# Side-chain swaps at a nanobody interface with a PepSY domain-containing protein

A binding site that mixes greasy and charged side chains asks its partner to cover the former without burying the latter unpaired. This site, on a PepSY domain-containing protein from Candidatus Pacearchaeota, posed that problem across several strands, nearby loops and a helical segment. All structures and all changes in binding described here were computed, and none was checked by experiment.

Target sequence: MKFSEDYKKLKESSEFNLFKQENPDAFLSGCFFVKDNEAKIETRQIDFFMLHKNKIATFTISNEIFLRIEDQIIIENKRNPLEFIDGIECDFDKIEIMMNEELEKKVVDRKINKIIAVLHNYENKNLWIVTVMLNNFNMLKLKVDADNGEILESKVSNLFDMVRIEKKEK

Starting nanobody (VHH): EVKLVESGGGLVQPGGSLRLSCAASGSISRFYNVGWYRQTPGKQRDLVADIDMFGITNYGDSVKGRFTISRDNTKNTVYLQMNSLKPEDTAVYYCYGLDRLGDAYWGQGTQVTVSS

Numbering is sequential along each chain, not by an antibody scheme. Target residues are labelled as such, and all others belong to the binder. Each mutant was made from the best design so far and compared with it.

## CDR1 and CDR3 over the target strands

Arg30→Asn + Arg100→His gave much poorer predicted binding. Arg100 in CDR3 had rested against target Phe32, while Arg30 in CDR1 had grazed target Ile73 and Ile74. Arginine can lay its long chain and flat charged end against an aromatic ring, and histidine may have lacked the reach. The mutant could not be placed reliably, however, and was discarded.

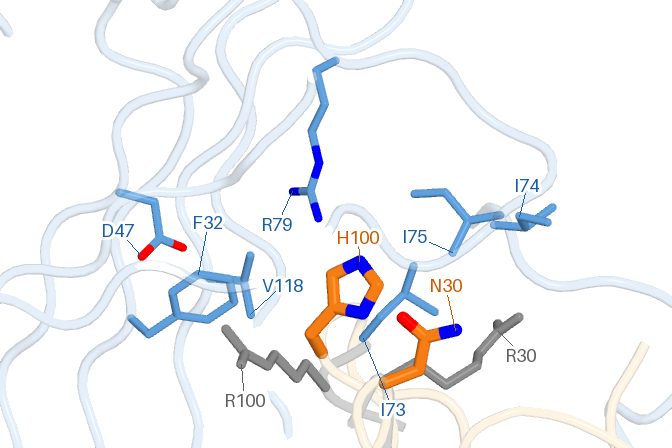
Arg100→His and Arg30→Asn near target Phe32, Ile73 and Ile74, with old side chains gray, new ones orange and target residues blue. These views use one predicted model apiece and draw its polar contacts as dashes; the text follows the consensus of the predictions, so the two can differ.

Gly102→Arg + Tyr105→Phe was predicted to be strongly detrimental to binding. In CDR3, Gly102 had lightly touched target Thr131 and Met162, and Tyr105 had brushed target Glu166. A large cation may have been hard to fit in place of glycine, but no dependable pose was available to show this. The starting design stayed.

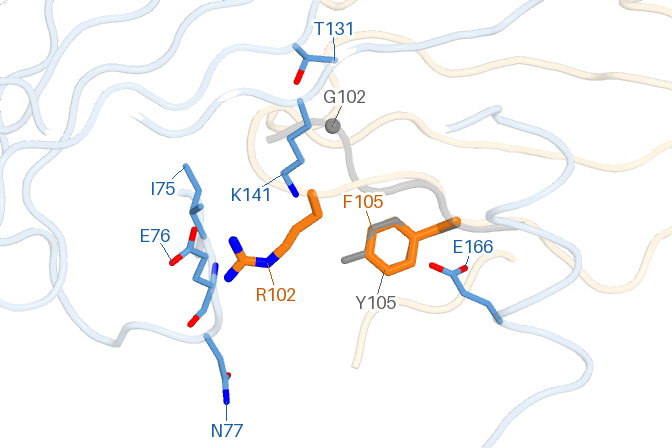
Gly102→Arg and Tyr105→Phe, laid onto the earlier design's pose, near target Thr131, Lys141 and Glu166.

According to the prediction, Asn58→Lys + Gly102→Asn made the binder better at holding the target. Asn102 settled against target Thr131, whereas position 58 in CDR2 made no lasting contact before or after. Leu98 gained target Leu159, but Tyr37 left target Phe137 and Leu101 lost its backbone hydrogen bond to target Lys141. This mixed exchange did not clearly explain the gain. Both swaps were carried forward.

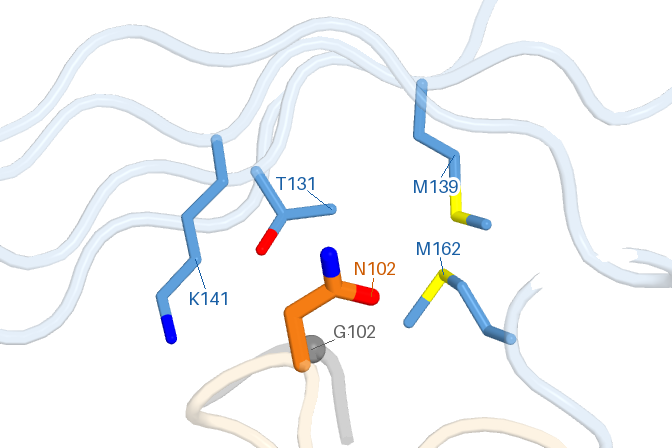
Gly102→Asn beside target Thr131, Met139, Lys141 and Met162.

Weaker binding was computed for Leu98→Phe + Asn102→Gly + Ala104→Val. Position 98 moved from target Leu159 to target Thr131, Met133 and Met139, and Gly102 kept only glancing contacts. Val104 reached target Leu159 as well as Met162. Meanwhile, Tyr96 lost target Leu159 and Trp106 lost target Val163, so the added bulk may have displaced neighbouring side chains. The mutant was dropped.

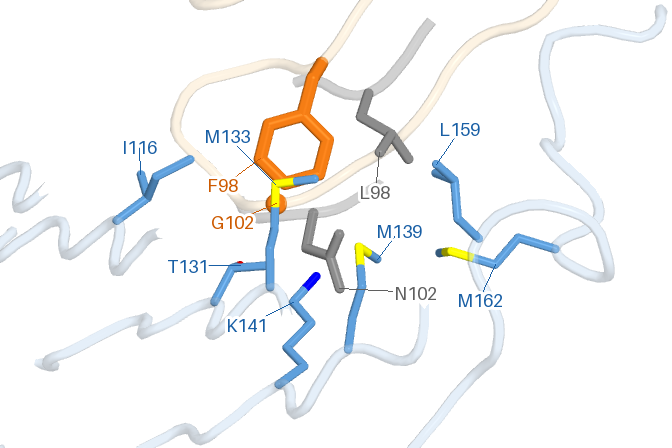
Leu98→Phe and Asn102→Gly among target Thr131, Met133, Met139 and Leu159.

## The CDR3 tip and neighbouring loops

The modelled effect of Arg30→Val + Arg100→His was a large reduction in binding. Position 30 remained peripheral, but His100 gave up arginine's contact with target Phe32 and only skimmed target Val118. Its neighbour Leu101 came away from target Val118, His120 and Ile129. Both mutants containing His100 had now fared badly, which suggested, without isolating it, that Arg100 helped seat the loop. Neither swap was kept.

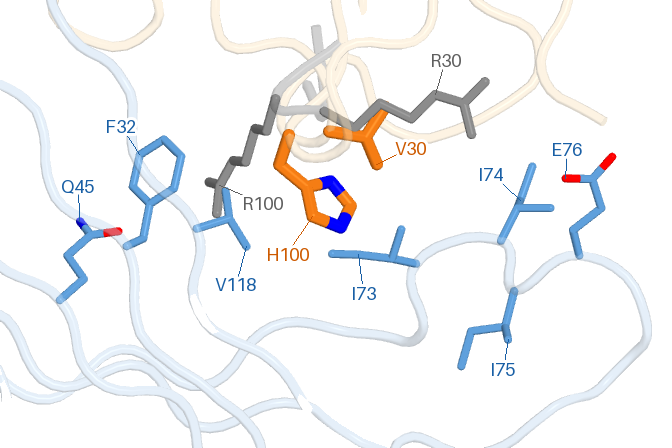
Arg100→His and Arg30→Val with target Phe32, Ile73, Ile74 and Val118.

Relative to the best design so far, Arg30→Ile + Arg100→Asn + Leu101→Asn made the predicted interaction much weaker. No trustworthy pose emerged, and the mutant was set aside. Short amides were plausibly poor substitutes for Arg100 on target Phe32 and for Leu101 on the largely nonpolar patch around target Val118 and Ile129.

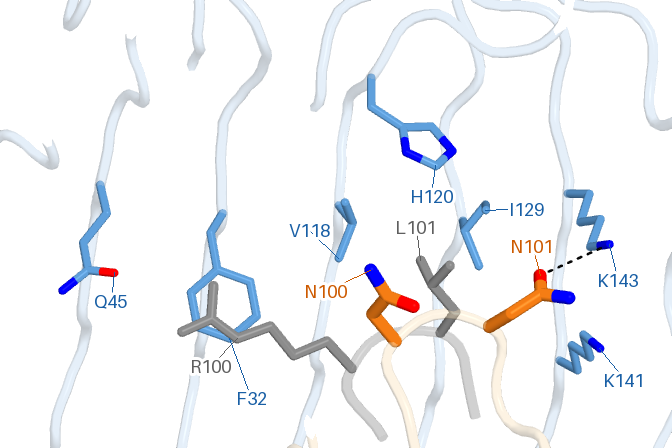
Leu101→Asn and Arg100→Asn with target Phe32, Val118, His120 and Ile129.

Phe54→Leu + Leu101→Gln resulted in far poorer computed binding. Phe54 in CDR2 had covered target Val34 and Thr43, and Leu101 had occupied the patch at target Val118. Removing the ring and making position 101 polar could each have cost hydrophobic burial, but the pose was too uncertain to tell. The mutant was not retained.

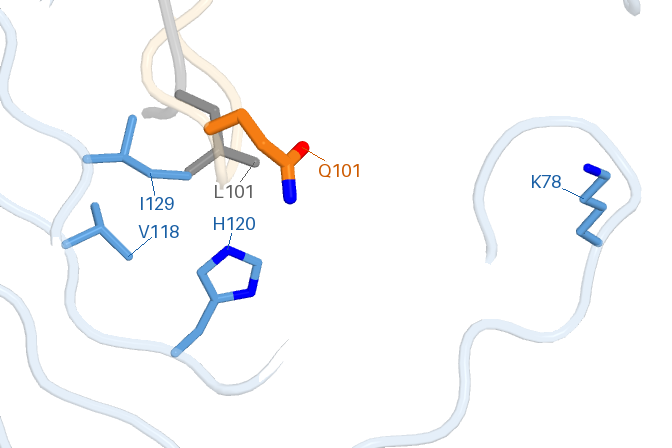
Leu101→Gln beside target Val118, His120 and Ile129.

## CDR1, CDR2 and the polar side of the site

For predicted binding, Arg30→Ile + Asn33→Gln + Asn102→Gly was beneficial. Asn33 had only grazed target Met133, whereas Gln33, one methylene longer, formed a hydrogen bond to target Lys114. Ile30 sat lightly on target Ile74, and Gly102 loosened the contact with target Thr131. Leu98 shifted from target Leu159 to Met133, and Trp106 lost target Val163. The new hydrogen bond was a plausible contributor, though not tested alone. All three swaps were adopted.

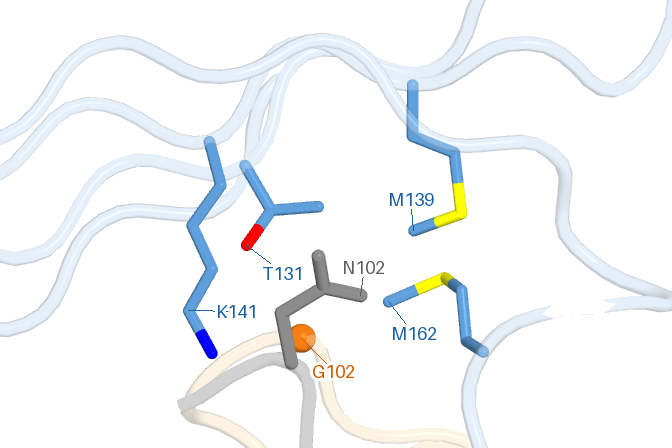
Asn102→Gly beside target Thr131, Met139, Lys141 and Met162.

Ile30→Phe + Ile56→Trp left the binder worse at holding the target in the prediction. Phe30 lost the light touch on target Ile74, and Trp56 lay against target Ile41 just as isoleucine had. Tyr32 also lost target Val34 and Met133. The larger rings apparently found no new partners while disturbing existing packing, and neither was kept.

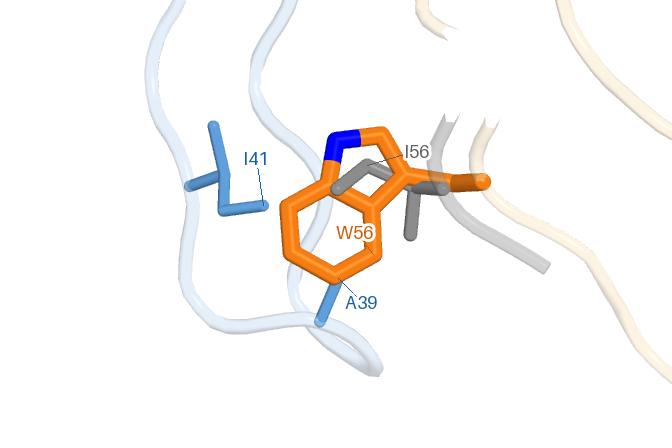
Ile56→Trp next to target Ala39 and Ile41.

Much weaker binding was computed for Ile30→Arg + Gln33→Asn + Met53→Pro. Proline, short and restrictive for the backbone, did not replace methionine's contact with target Phe32, and the binder shifted. Asn33 still bonded to target Lys114, but Tyr32 lost its hydrogen bond and packing there, along with target Met133. New contacts, including Arg30 packing against target Ile74 and a salt bridge from Lys58 to target Asp36, evidently did not compensate. The mutant was rejected.

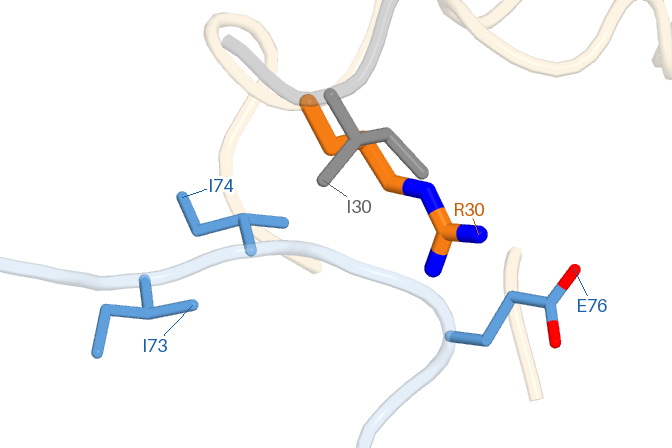
Ile30→Arg near target Ile73, Ile74 and Glu76.

Judged against the best design so far, Met53→Phe + Lys58→Asn + Ala104→Pro sharply reduced modelled binding. In a shifted pose, position 53 left target Phe32 for Arg68, and position 104 traded target Met162 for Leu159. Neutral Asn58 could not keep the salt bridge that Lys58 had by then formed with target Glu38, and Tyr32 and Leu98 lost target Met133. Any of these losses might have mattered, and the swaps went no further.

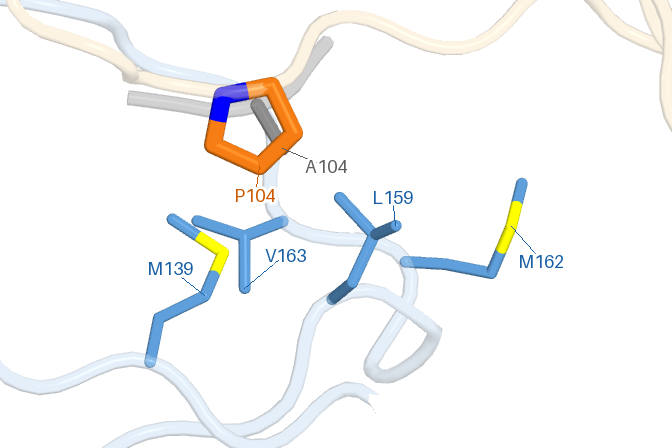
Ala104→Pro among target Met139, Leu159, Met162 and Val163.

## The strand face and its bordering loop

Arg100→Tyr + Tyr105→Leu made the predicted interaction far weaker. Tyr100 lay against target Ile75 and Val118 instead of Phe32, and Tyr32 lost its hydrogen bond to target Lys114 and its contact with target Met133. Position 105 had no stable partner in either form. An aromatic ring therefore seemed unable to stand in for Arg100, and the mutant was discarded.

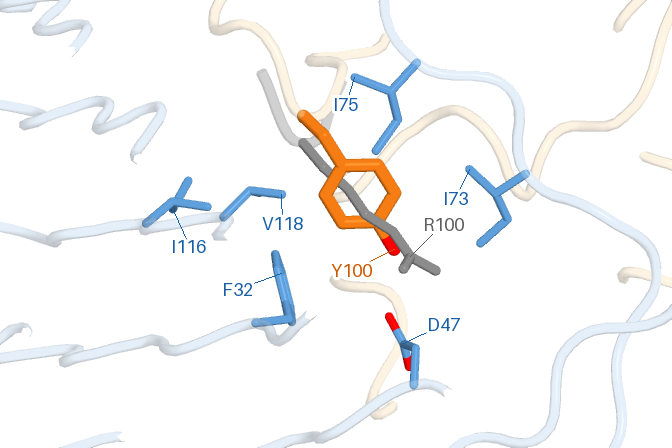
Arg100→Tyr with target Phe32, Asp47, Ile75 and Val118.

The reversion Ile30→Arg + Gln33→Asn gave much poorer predicted binding. Arg30 found no steady partner, and Asn33 merely brushed target Met133, without the hydrogen bond to target Lys114. Trp106 gained target Arg164. This comparison supported Ile30 and Gln33 as a pair, though it did not separate them, and both stayed.

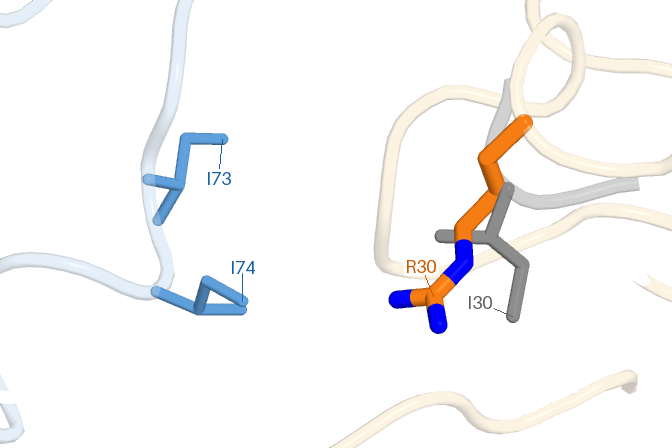
Ile30→Arg beside target Ile73 and Ile74.

## The CDR3 flanks and the target methionines

Leu98→Met + Ala104→Val was predicted to be beneficial for binding. Met98 preserved leucine's contacts with target Met133 and Met139, while Val104 added target Leu159 to alanine's contact with target Met162. Tyr32 lost target Met133. Val104 had made the same contacts in the unfavourable Phe98 mutant, so flexible methionine may have shared this surface more easily than a rigid ring, although the backgrounds also differed. Both swaps were carried forward.

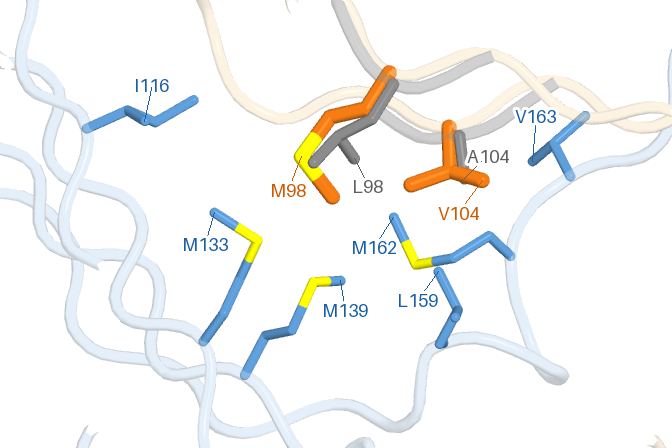
Leu98→Met and Ala104→Val among target Met133, Met139, Leu159 and Met162.

## The aromatic residues of CDR1 and CDR2

According to the prediction, Tyr32→His + Gly102→His made the binder much worse at holding the target. His32 kept target Phe32 and Ile116 but lost target Val34 and Lys114, including the hydrogen bond. His102 pressed against target Ile116, Thr131 and Lys141 and hydrogen-bonded to the threonine, while Leu101 lost target Val118. Asp52 gained a salt bridge to target Lys114, and Phe54 reached target Phe32. The new contacts apparently counted for less than those lost, and the mutant was dropped.

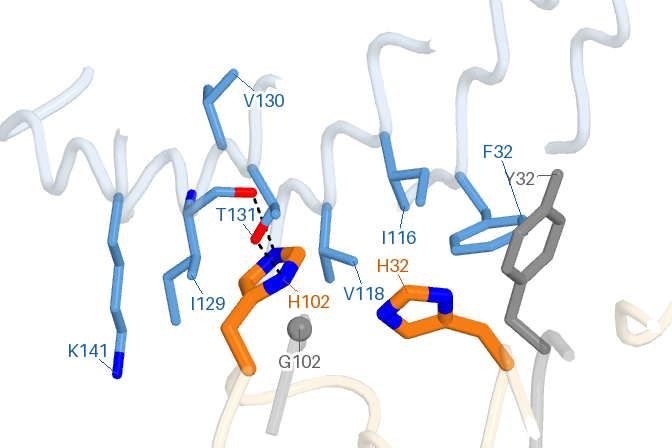
Tyr32→His and Gly102→His with target Phe32, Ile116, Thr131 and Lys141.

Weaker binding was computed for Ser27→Asn + Phe54→Asp. Position 27 exchanged a hydrogen bond to target Gln72 for contact with target Ile73. Asp54 hydrogen-bonded to target Thr43 but gave up the ring's coverage of target Val34, Thr43 and Gln45, probably a poor trade given the cost of stripping water from a carboxylate. Neither swap was kept.

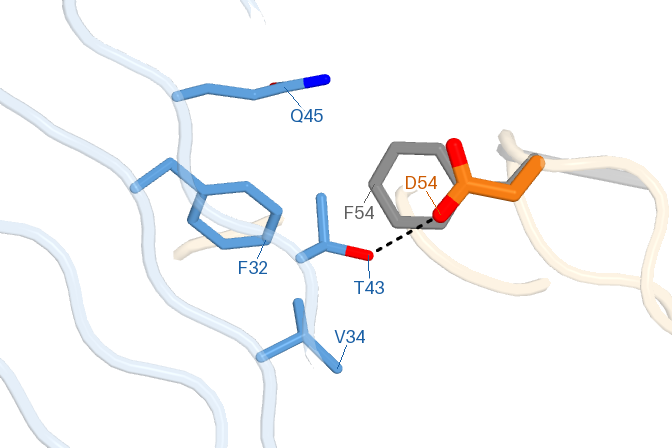
Phe54→Asp beside target Phe32, Val34, Thr43 and Gln45.

## The whole interface

The best design overall carried Arg30→Ile + Asn33→Gln + Asn58→Lys + Leu98→Met + Ala104→Val. It was predicted to bind far better than the starting nanobody, and its interface was modelled with confidence.

Final sequence: EVKLVESGGGLVQPGGSLRLSCAASGSISIFYQVGWYRQTPGKQRDLVADIDMFGITKYGDSVKGRFTISRDNTKNTVYLQMNSLKPEDTAVYYCYGMDRLGDVYWGQGTQVTVSS

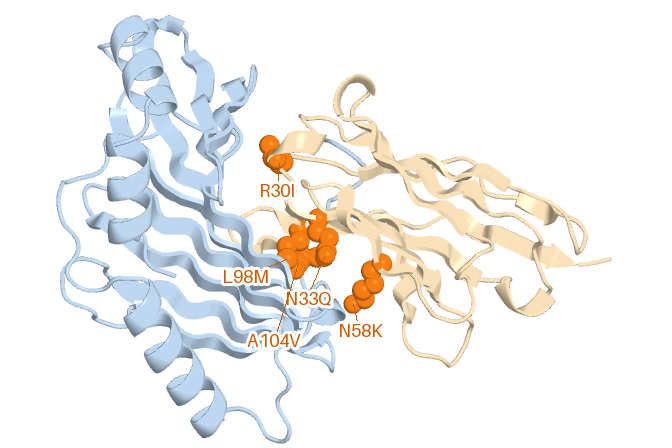
The final complex, with the target pale blue, the binder pale orange and side chains that differ from the start as orange spheres.

The predictions favoured broad nonpolar coverage of the target strands. Aromatic Tyr32 and Phe54, together with Met53, covered the region around target Phe32 and Val34. Leu101 met target Val118 and Ile129, and flexible Met98 lay on target Met133 and Met139. Compact Val104 and the framework residues Tyr37, Arg45 and Trp106 covered the helical segment at target Leu159 and Phe160.

Around this core, they favoured polar groups able to reach a partner. Arg100 lay on target Phe32 and paired with target Asp47, Lys58 paired with target Glu38, and Asp103 with target Lys141. Tyr32 hydrogen-bonded to target Lys114. Ile30 with Gln33 was also preferred, although the glutamine's hydrogen bond was not among the final model's steady contacts.

The predictions disfavoured mutants that replaced Tyr32, Met53, Phe54 or Arg100, made position 101 polar, or put bulky side chains at position 102. Because the swaps always came in combination, these preferences remained inferences about the individual positions.